Interviewer: What surface does this antibody Fv cover?

Designer: A mostly helical patch on a STAS/SEC14 domain-containing protein from Flavobacteriaceae, including neighbouring loops. Every structure and outcome here is a computed prediction, untested by experiment.

Interviewer: The target sequence is: MPNKIEHTVYPEYIEITMYGTILPSVEKAEALQRWSKILDLCKKENRKKVLAVSHFEGVYQIDTSFNLVENAGKLGWDHSYKLALVVEDKERFLRLMFIETAMIQYGYEMKLFDKKRAAIKWLLE

The starting design is: VH: EVQLVQSGGGLVQPGRSLRLSCTASGFTFSFGAVSWVRQAPGKGLEWVGFIRDKANSYTTEYAASVKGRFTISRDDSKSIAYLQMNSLKTEDTAVYYCTRRRIFDLYWGQGTLVTVSS VL: DVVMTQSPLSLPVTPGEPASISCRSSQSLLLSNGFSLLDWYLQKPGQSPQLLIYLASHRASGVPDRFSGSGSGTDFTLKISRVEAEDVGVYYCMQNTRPLRYTFGPGTKVDIK

Numbering runs sequentially along each chain, with binder residues marked VH or VL. What happens with VL p.Phe35Trp?

Designer: VL Phe35, in CDR-L1, rests against the target's Met97, Phe98 and Thr101. The substitution is predicted to destabilize the complex. Tryptophan touches the same residues, while nearby VL Asn33 shifts its packing from target Glu100 to Met97. The larger ring may disturb the loop. The starting sequence remains the working design.

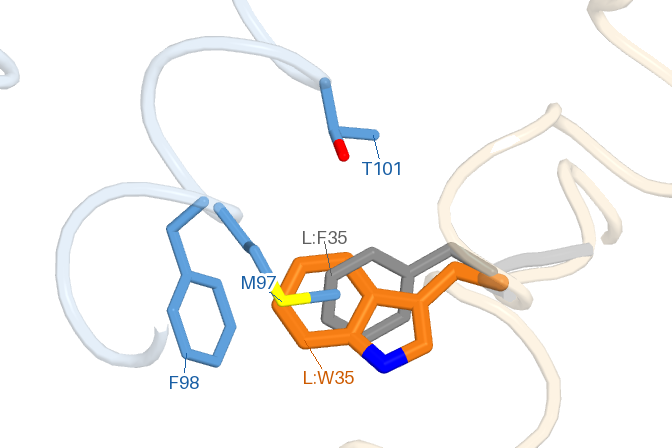
VL p.Phe35Trp beside target Met97, Phe98 and Thr101, with the old side chain gray, the new one orange and target residues blue. Dashes in these pictures mark polar contacts in a single prediction; the text follows the consensus of the predictions, so the two can differ.

Interviewer: What about VH p.Arg102Ser with VL p.Asn96Ala?

Designer: VH Arg102, in CDR-H3, forms a salt bridge with target Glu70, and VL Asn96, in CDR-L3, lies against target Gln105. This variant is predicted to destabilize the complex severely and is dropped. No reliable binding arrangement emerges. Losing the charge pair is a plausible cause, but the two substitutions cannot be separated.

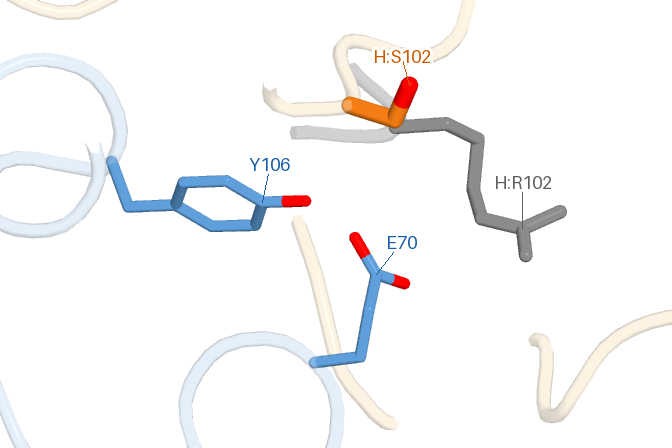
VH p.Arg102Ser near target Glu70 and Tyr106, with the variant overlaid on the earlier design's pose.

Interviewer: And VH p.Ile103Ala with VL p.Leu55Trp?

Designer: VH Ile103 nestles against target Phe66, Val69 and Glu70, and its backbone hydrogen-bonds to Glu70 and Tyr106. VL Leu55, in CDR-L2, contacts target Phe98 and Thr101. Together they are predicted to destabilize the complex, so neither stays.

Alanine keeps the backbone bonds but packs only on Phe66. Tryptophan adds a hydrogen bond to target Gln105, while VH Arg101 loses its own, and VH Phe104 loses contact with target Thr101 and Ala102. Thinner hydrophobic packing, crowding by the new ring, or both could be responsible.

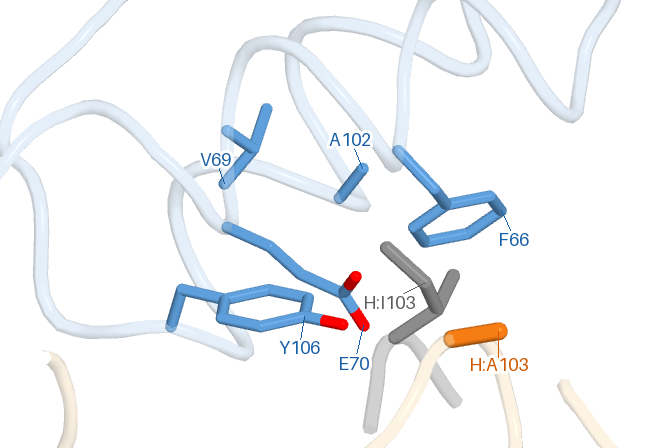
VH p.Ile103Ala among target Phe66, Val69, Glu70, Ala102 and Tyr106.

Interviewer: What does VL p.Asn96Asp do?

Designer: It swaps the amide lying against target Gln105 for a similarly sized carboxylate. That is predicted to stabilize the complex, and the variant becomes the working design. Yet the aspartate only grazes Gln105, and VH Arg101 loses its hydrogen bond there. VH Phe104 also stops packing on Gln105, and VH Arg102 on Glu70. The contacts don't explain the gain.

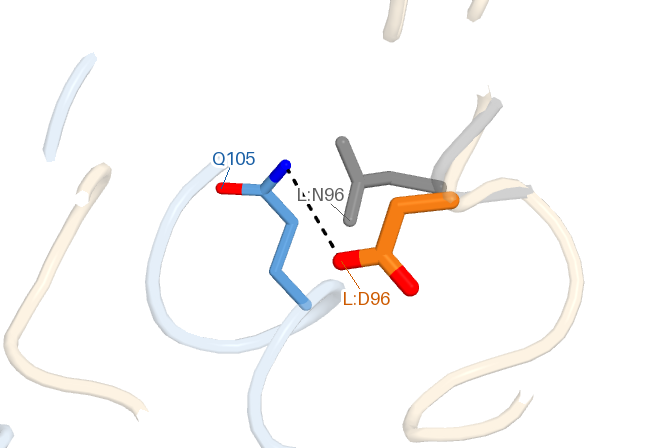
VL p.Asn96Asp beside target Gln105.

Interviewer: How about VH p.Arg101Ser with VL p.Leu31Thr?

Designer: VH Arg101 lies along target Gln105 and Tyr106, and VL Leu31 covers target Thr101. A large destabilization of the complex is predicted, and the pair is rejected. The Fv has no dependable placement. Both replacements are shorter and may leave target surface uncovered, though either could dominate.

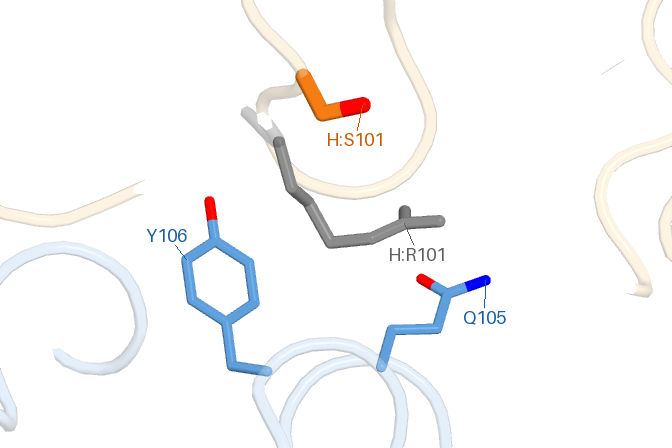
VH p.Arg101Ser near target Gln105 and Tyr106.

Interviewer: What about VL p.Pro99Leu?

Designer: VL Pro99, in CDR-L3, sits against target Gly107. Leucine is predicted to destabilize the complex greatly, so proline stays. The Gly107 contact survives, and VL Asn33 even gains a hydrogen bond to the backbone of target Met97, so lost contacts are not the explanation. Proline restricts the backbone, and leucine may support this loop's shape less well.

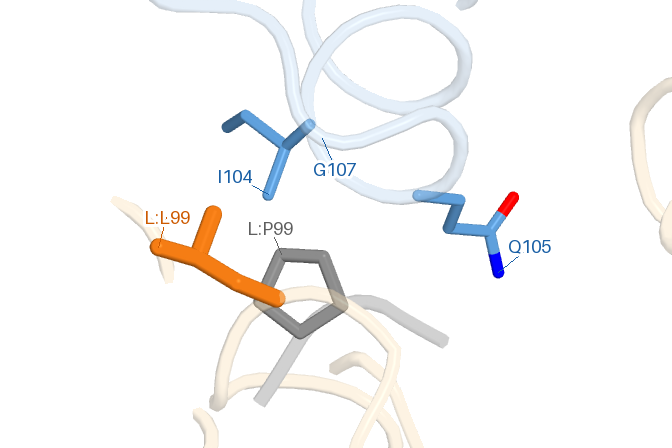
VL p.Pro99Leu beside target Ile104, Gln105 and Gly107.

Interviewer: And VL p.Asp96Ile with VL p.Pro99Ser?

Designer: The aspartate grazes target Gln105, and the proline meets Gly107. This pair is predicted to destabilize the complex sharply and is set aside. Isoleucine also just brushes Gln105, and serine makes no lasting target contact. VH Arg101 comes away from target Gln105 and Tyr106, and VH Asn56 loses its hydrogen bond to the backbone of target His79. Altering CDR-L3 seems to shift how the whole Fv sits.

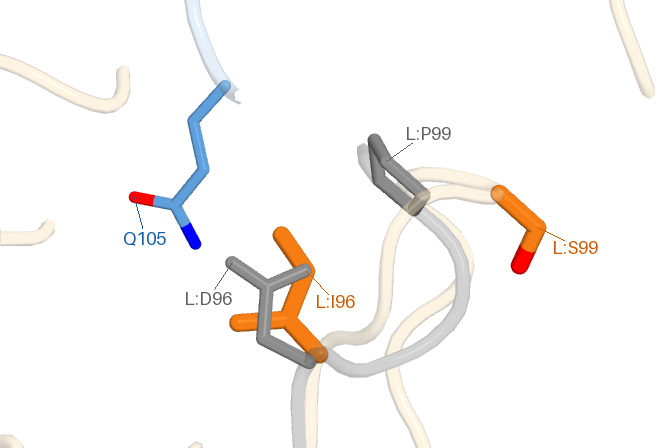
VL p.Asp96Ile and p.Pro99Ser near target Gln105, with the old binder overlaid on the new pose.

Interviewer: What comes of VH p.Thr28Asp with VL p.Leu100Phe?

Designer: VH Thr28, in CDR-H1, has no consistent target contact, and VL Leu100 only skims target Gln105. The combination is predicted to stabilize the complex, and both join the working design. Phenylalanine packs against target Tyr106, the new aspartate just reaches target Lys74, and VL Asp96 now rests on Gln105. Aromatic packing and charge attraction could each help.

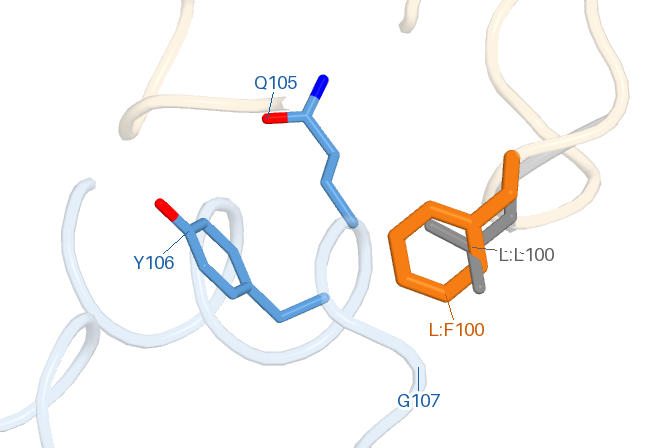
VL p.Leu100Phe beside target Gln105, Tyr106 and Gly107.

Interviewer: What about VL p.Leu31Phe with VL p.Pro99Asn?

Designer: The leucine covers target Thr101, and the proline touches Gly107. The complex is predicted to be strongly destabilized, so both are discarded. No trustworthy pose remains. The ring might crowd the target helix, or asparagine might loosen CDR-L3.

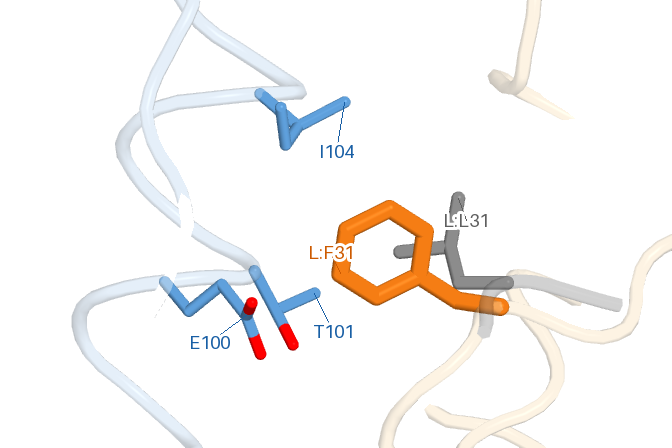
VL p.Leu31Phe near target Glu100, Thr101 and Ile104.

Interviewer: And VH p.Phe31Trp with VL p.Phe35Tyr?

Designer: VH Phe31 lies over target Gly73 and Lys74, and VL Phe35 now contacts target Met97 and Phe98. Predicted stability is about unchanged, and the working design stands. Both new rings keep those partners, and VH Ala55 gains contact with Gly73. These aromatics apparently do much the same job as the originals.

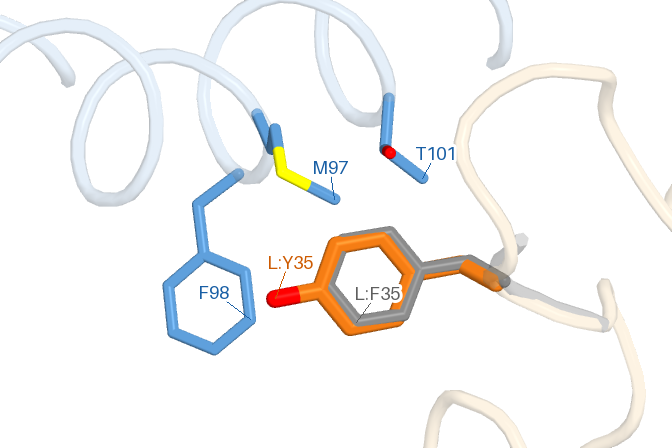
VL p.Phe35Tyr beside target Met97, Phe98 and Thr101.

Interviewer: How does VH p.Asp28Thr with VH p.Arg52Asp fare?

Designer: VH Asp28 just reaches target Lys74, and VH Arg52, in CDR-H2, brushes target His79. The pair is predicted neither to stabilize nor to destabilize the complex, and is not adopted. Threonine loses the Lys74 contact, while aspartate at 52 still only brushes His79. Neither original charge seems essential, unless the effects cancel.

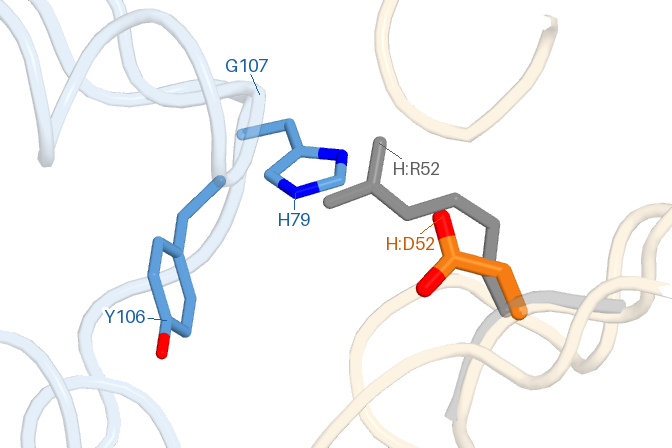
VH p.Arg52Asp near target His79, Tyr106 and Gly107.

Interviewer: What about VH p.Phe31Tyr alone?

Designer: The phenylalanine covers target Gly73 and Lys74. Tyrosine is predicted to leave stability much as it is, so phenylalanine stays. The contacts are the same. Glycine's lack of a side chain probably lets a flat ring lie close, with the hydroxyl adding little.

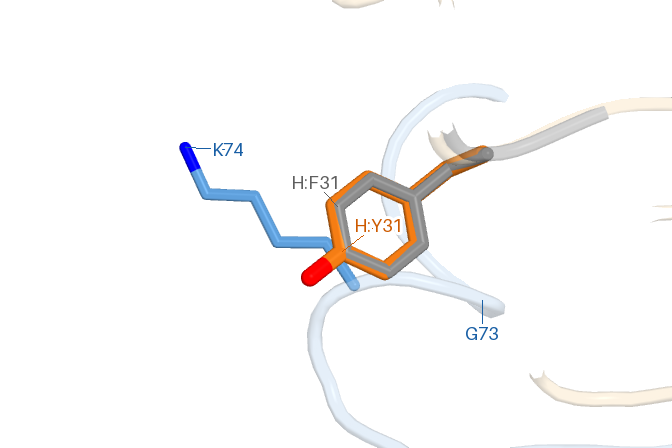
VH p.Phe31Tyr over target Gly73 and Lys74.

Interviewer: And VL p.Phe35Val with VL p.Leu37Asp?

Designer: VL Phe35 contacts target Met97 and Phe98, and VL Leu37 leans on target Gln105. The prediction is that they destabilize the complex, and neither is kept. Valine touches Thr101 instead, which VL Leu31 no longer covers. The new aspartate hydrogen-bonds to Gln105, but VL Asp96 loses the hydrogen bond and packing it has there in the working design. The new contacts may not repay the lost aromatic cover, or the two acids may compete.

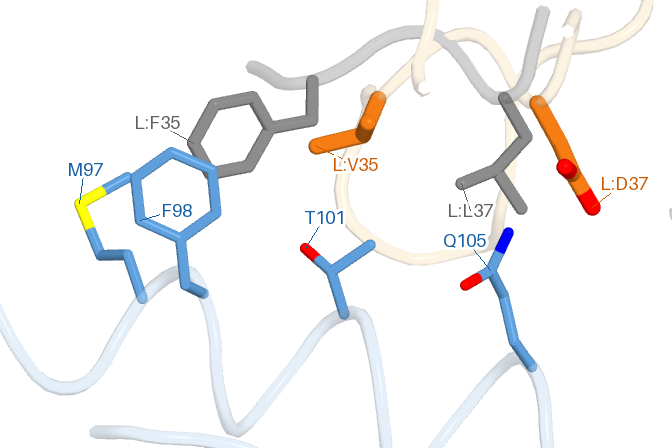
VL p.Phe35Val and p.Leu37Asp beside target Met97, Phe98, Thr101 and Gln105.

Interviewer: What happens with VH p.Arg52Leu and VH p.Ala55Ile?

Designer: Both sit in CDR-H2, where the arginine brushes target His79 and the alanine skims target Trp77 and Asp78. They are predicted to stabilize the complex and enter the working design. Leucine packs against His79, and isoleucine against target Gly76 and Asp78. VH Arg101 regains its hydrogen bond to Gln105, although VH Asn56 loses one to His79. The branched hydrophobic side chains probably fit this target loop more snugly, with the credit shared in unknown proportions.

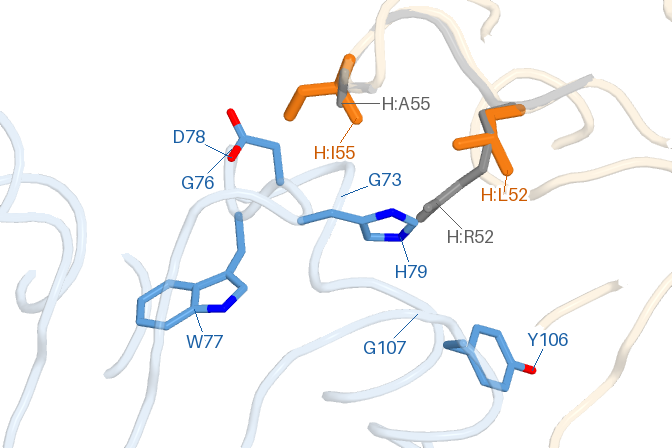
VH p.Arg52Leu and p.Ala55Ile beside target Gly76, Trp77, Asp78 and His79.

Interviewer: How about VL p.Pro99Val with VL p.Phe100Tyr?

Designer: The proline meets target Gly107, and the phenylalanine target Tyr106. Little change in stability is predicted, so the working design holds. Both contacts persist, and tyrosine adds a hydrogen bond to the Tyr106 backbone. Proline is therefore replaceable in this setting. Compact valine may suit the loop, or the new bond may offset a cost.

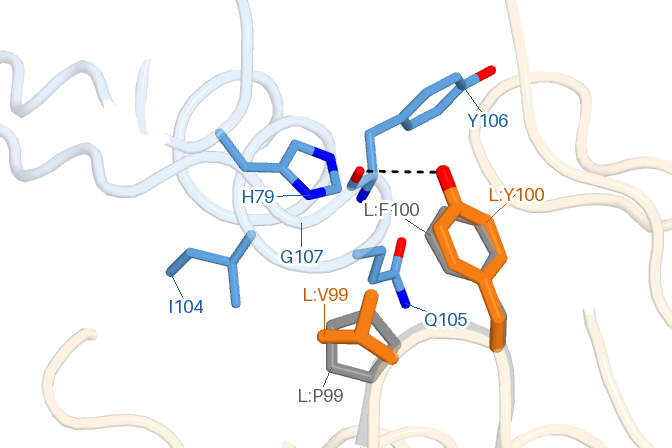
VL p.Pro99Val and p.Phe100Tyr near target Ile104, Gln105, Tyr106 and Gly107.

Interviewer: And VH p.Phe31Tyr with VL p.His58Tyr?

Designer: VH Phe31 covers target Gly73 and Lys74, and VL His58, in CDR-L2, touches target Phe98. The complex is predicted to be about as stable as before, and neither is carried forward. Each tyrosine keeps its predecessor's contacts, suggesting that either ring serves at each site.

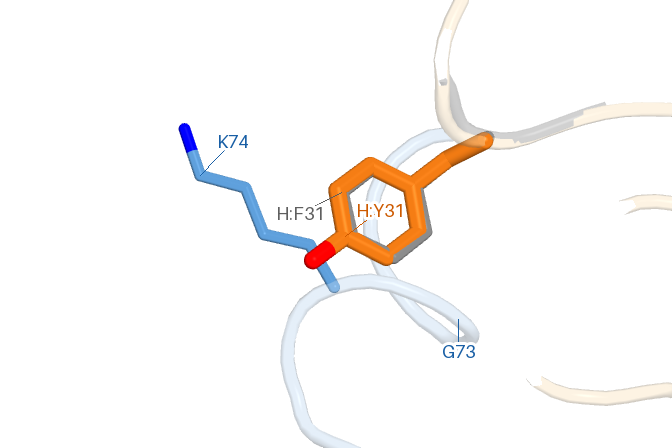
VH p.Phe31Tyr beside target Gly73 and Lys74.

Interviewer: Which design comes out best overall?

Designer: The one carrying VH p.Thr28Asp, p.Arg52Leu and p.Ala55Ile, with VL p.Asn96Asp and p.Leu100Phe. It is predicted to form a far more stable complex than the start, with a confidently modelled interface in which VH Asp28 makes a salt bridge to target Lys74.

Its sequence is: VH: EVQLVQSGGGLVQPGRSLRLSCTASGFDFSFGAVSWVRQAPGKGLEWVGFILDKINSYTTEYAASVKGRFTISRDDSKSIAYLQMNSLKTEDTAVYYCTRRRIFDLYWGQGTLVTVSS VL: DVVMTQSPLSLPVTPGEPASISCRSSQSLLLSNGFSLLDWYLQKPGQSPQLLIYLASHRASGVPDRFSGSGSGTDFTLKISRVEAEDVGVYYCMQDTRPFRYTFGPGTKVDIK

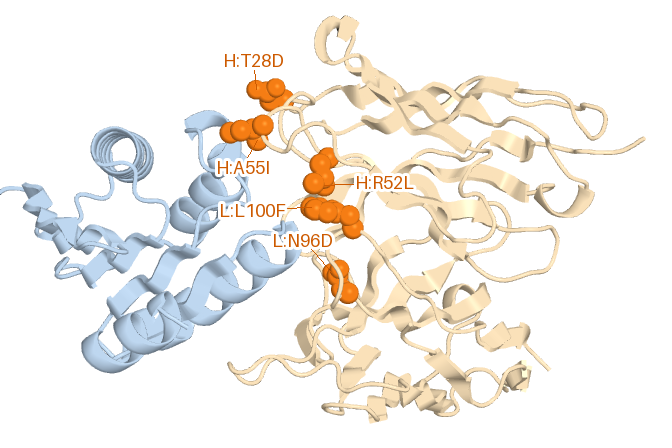
The whole final complex, with the target pale blue, the binder pale orange and side chains that differ from the start as orange spheres.

Interviewer: So what does this target want from a binder?

Designer: The predictions favor hydrophobic cover on its helices: VH Ile103 and Phe104 around target Phe66, Val69, Phe98 and Ala102, leucines at VL 31 and 55 on target Thr101, and phenylalanine or tyrosine at VL 35 over target Met97 and Phe98. They favor aromatic rings at VH 31 and VL 100, facing target Gly73 and Tyr106 respectively, and branched hydrophobic residues at VH 52 and 55 against the loop from Gly76 to His79.

Among polar contacts, they favor keeping VH Arg102 opposite target Glu70, VH Arg101 and VL Asp96 around target Gln105, and VL Asn33 bonded to target Glu100 and Thr101. Many of these preferences rest on paired substitutions or modelled contacts alone.

They disfavor tryptophan at VL 35, leucine at VL 99, and combinations that shorten the CDR-H3 side chains. Proline is the safest predicted choice at VL 99, with valine tolerated alongside VL Tyr100. An extra hydrogen bond alone is no assurance of better predicted binding.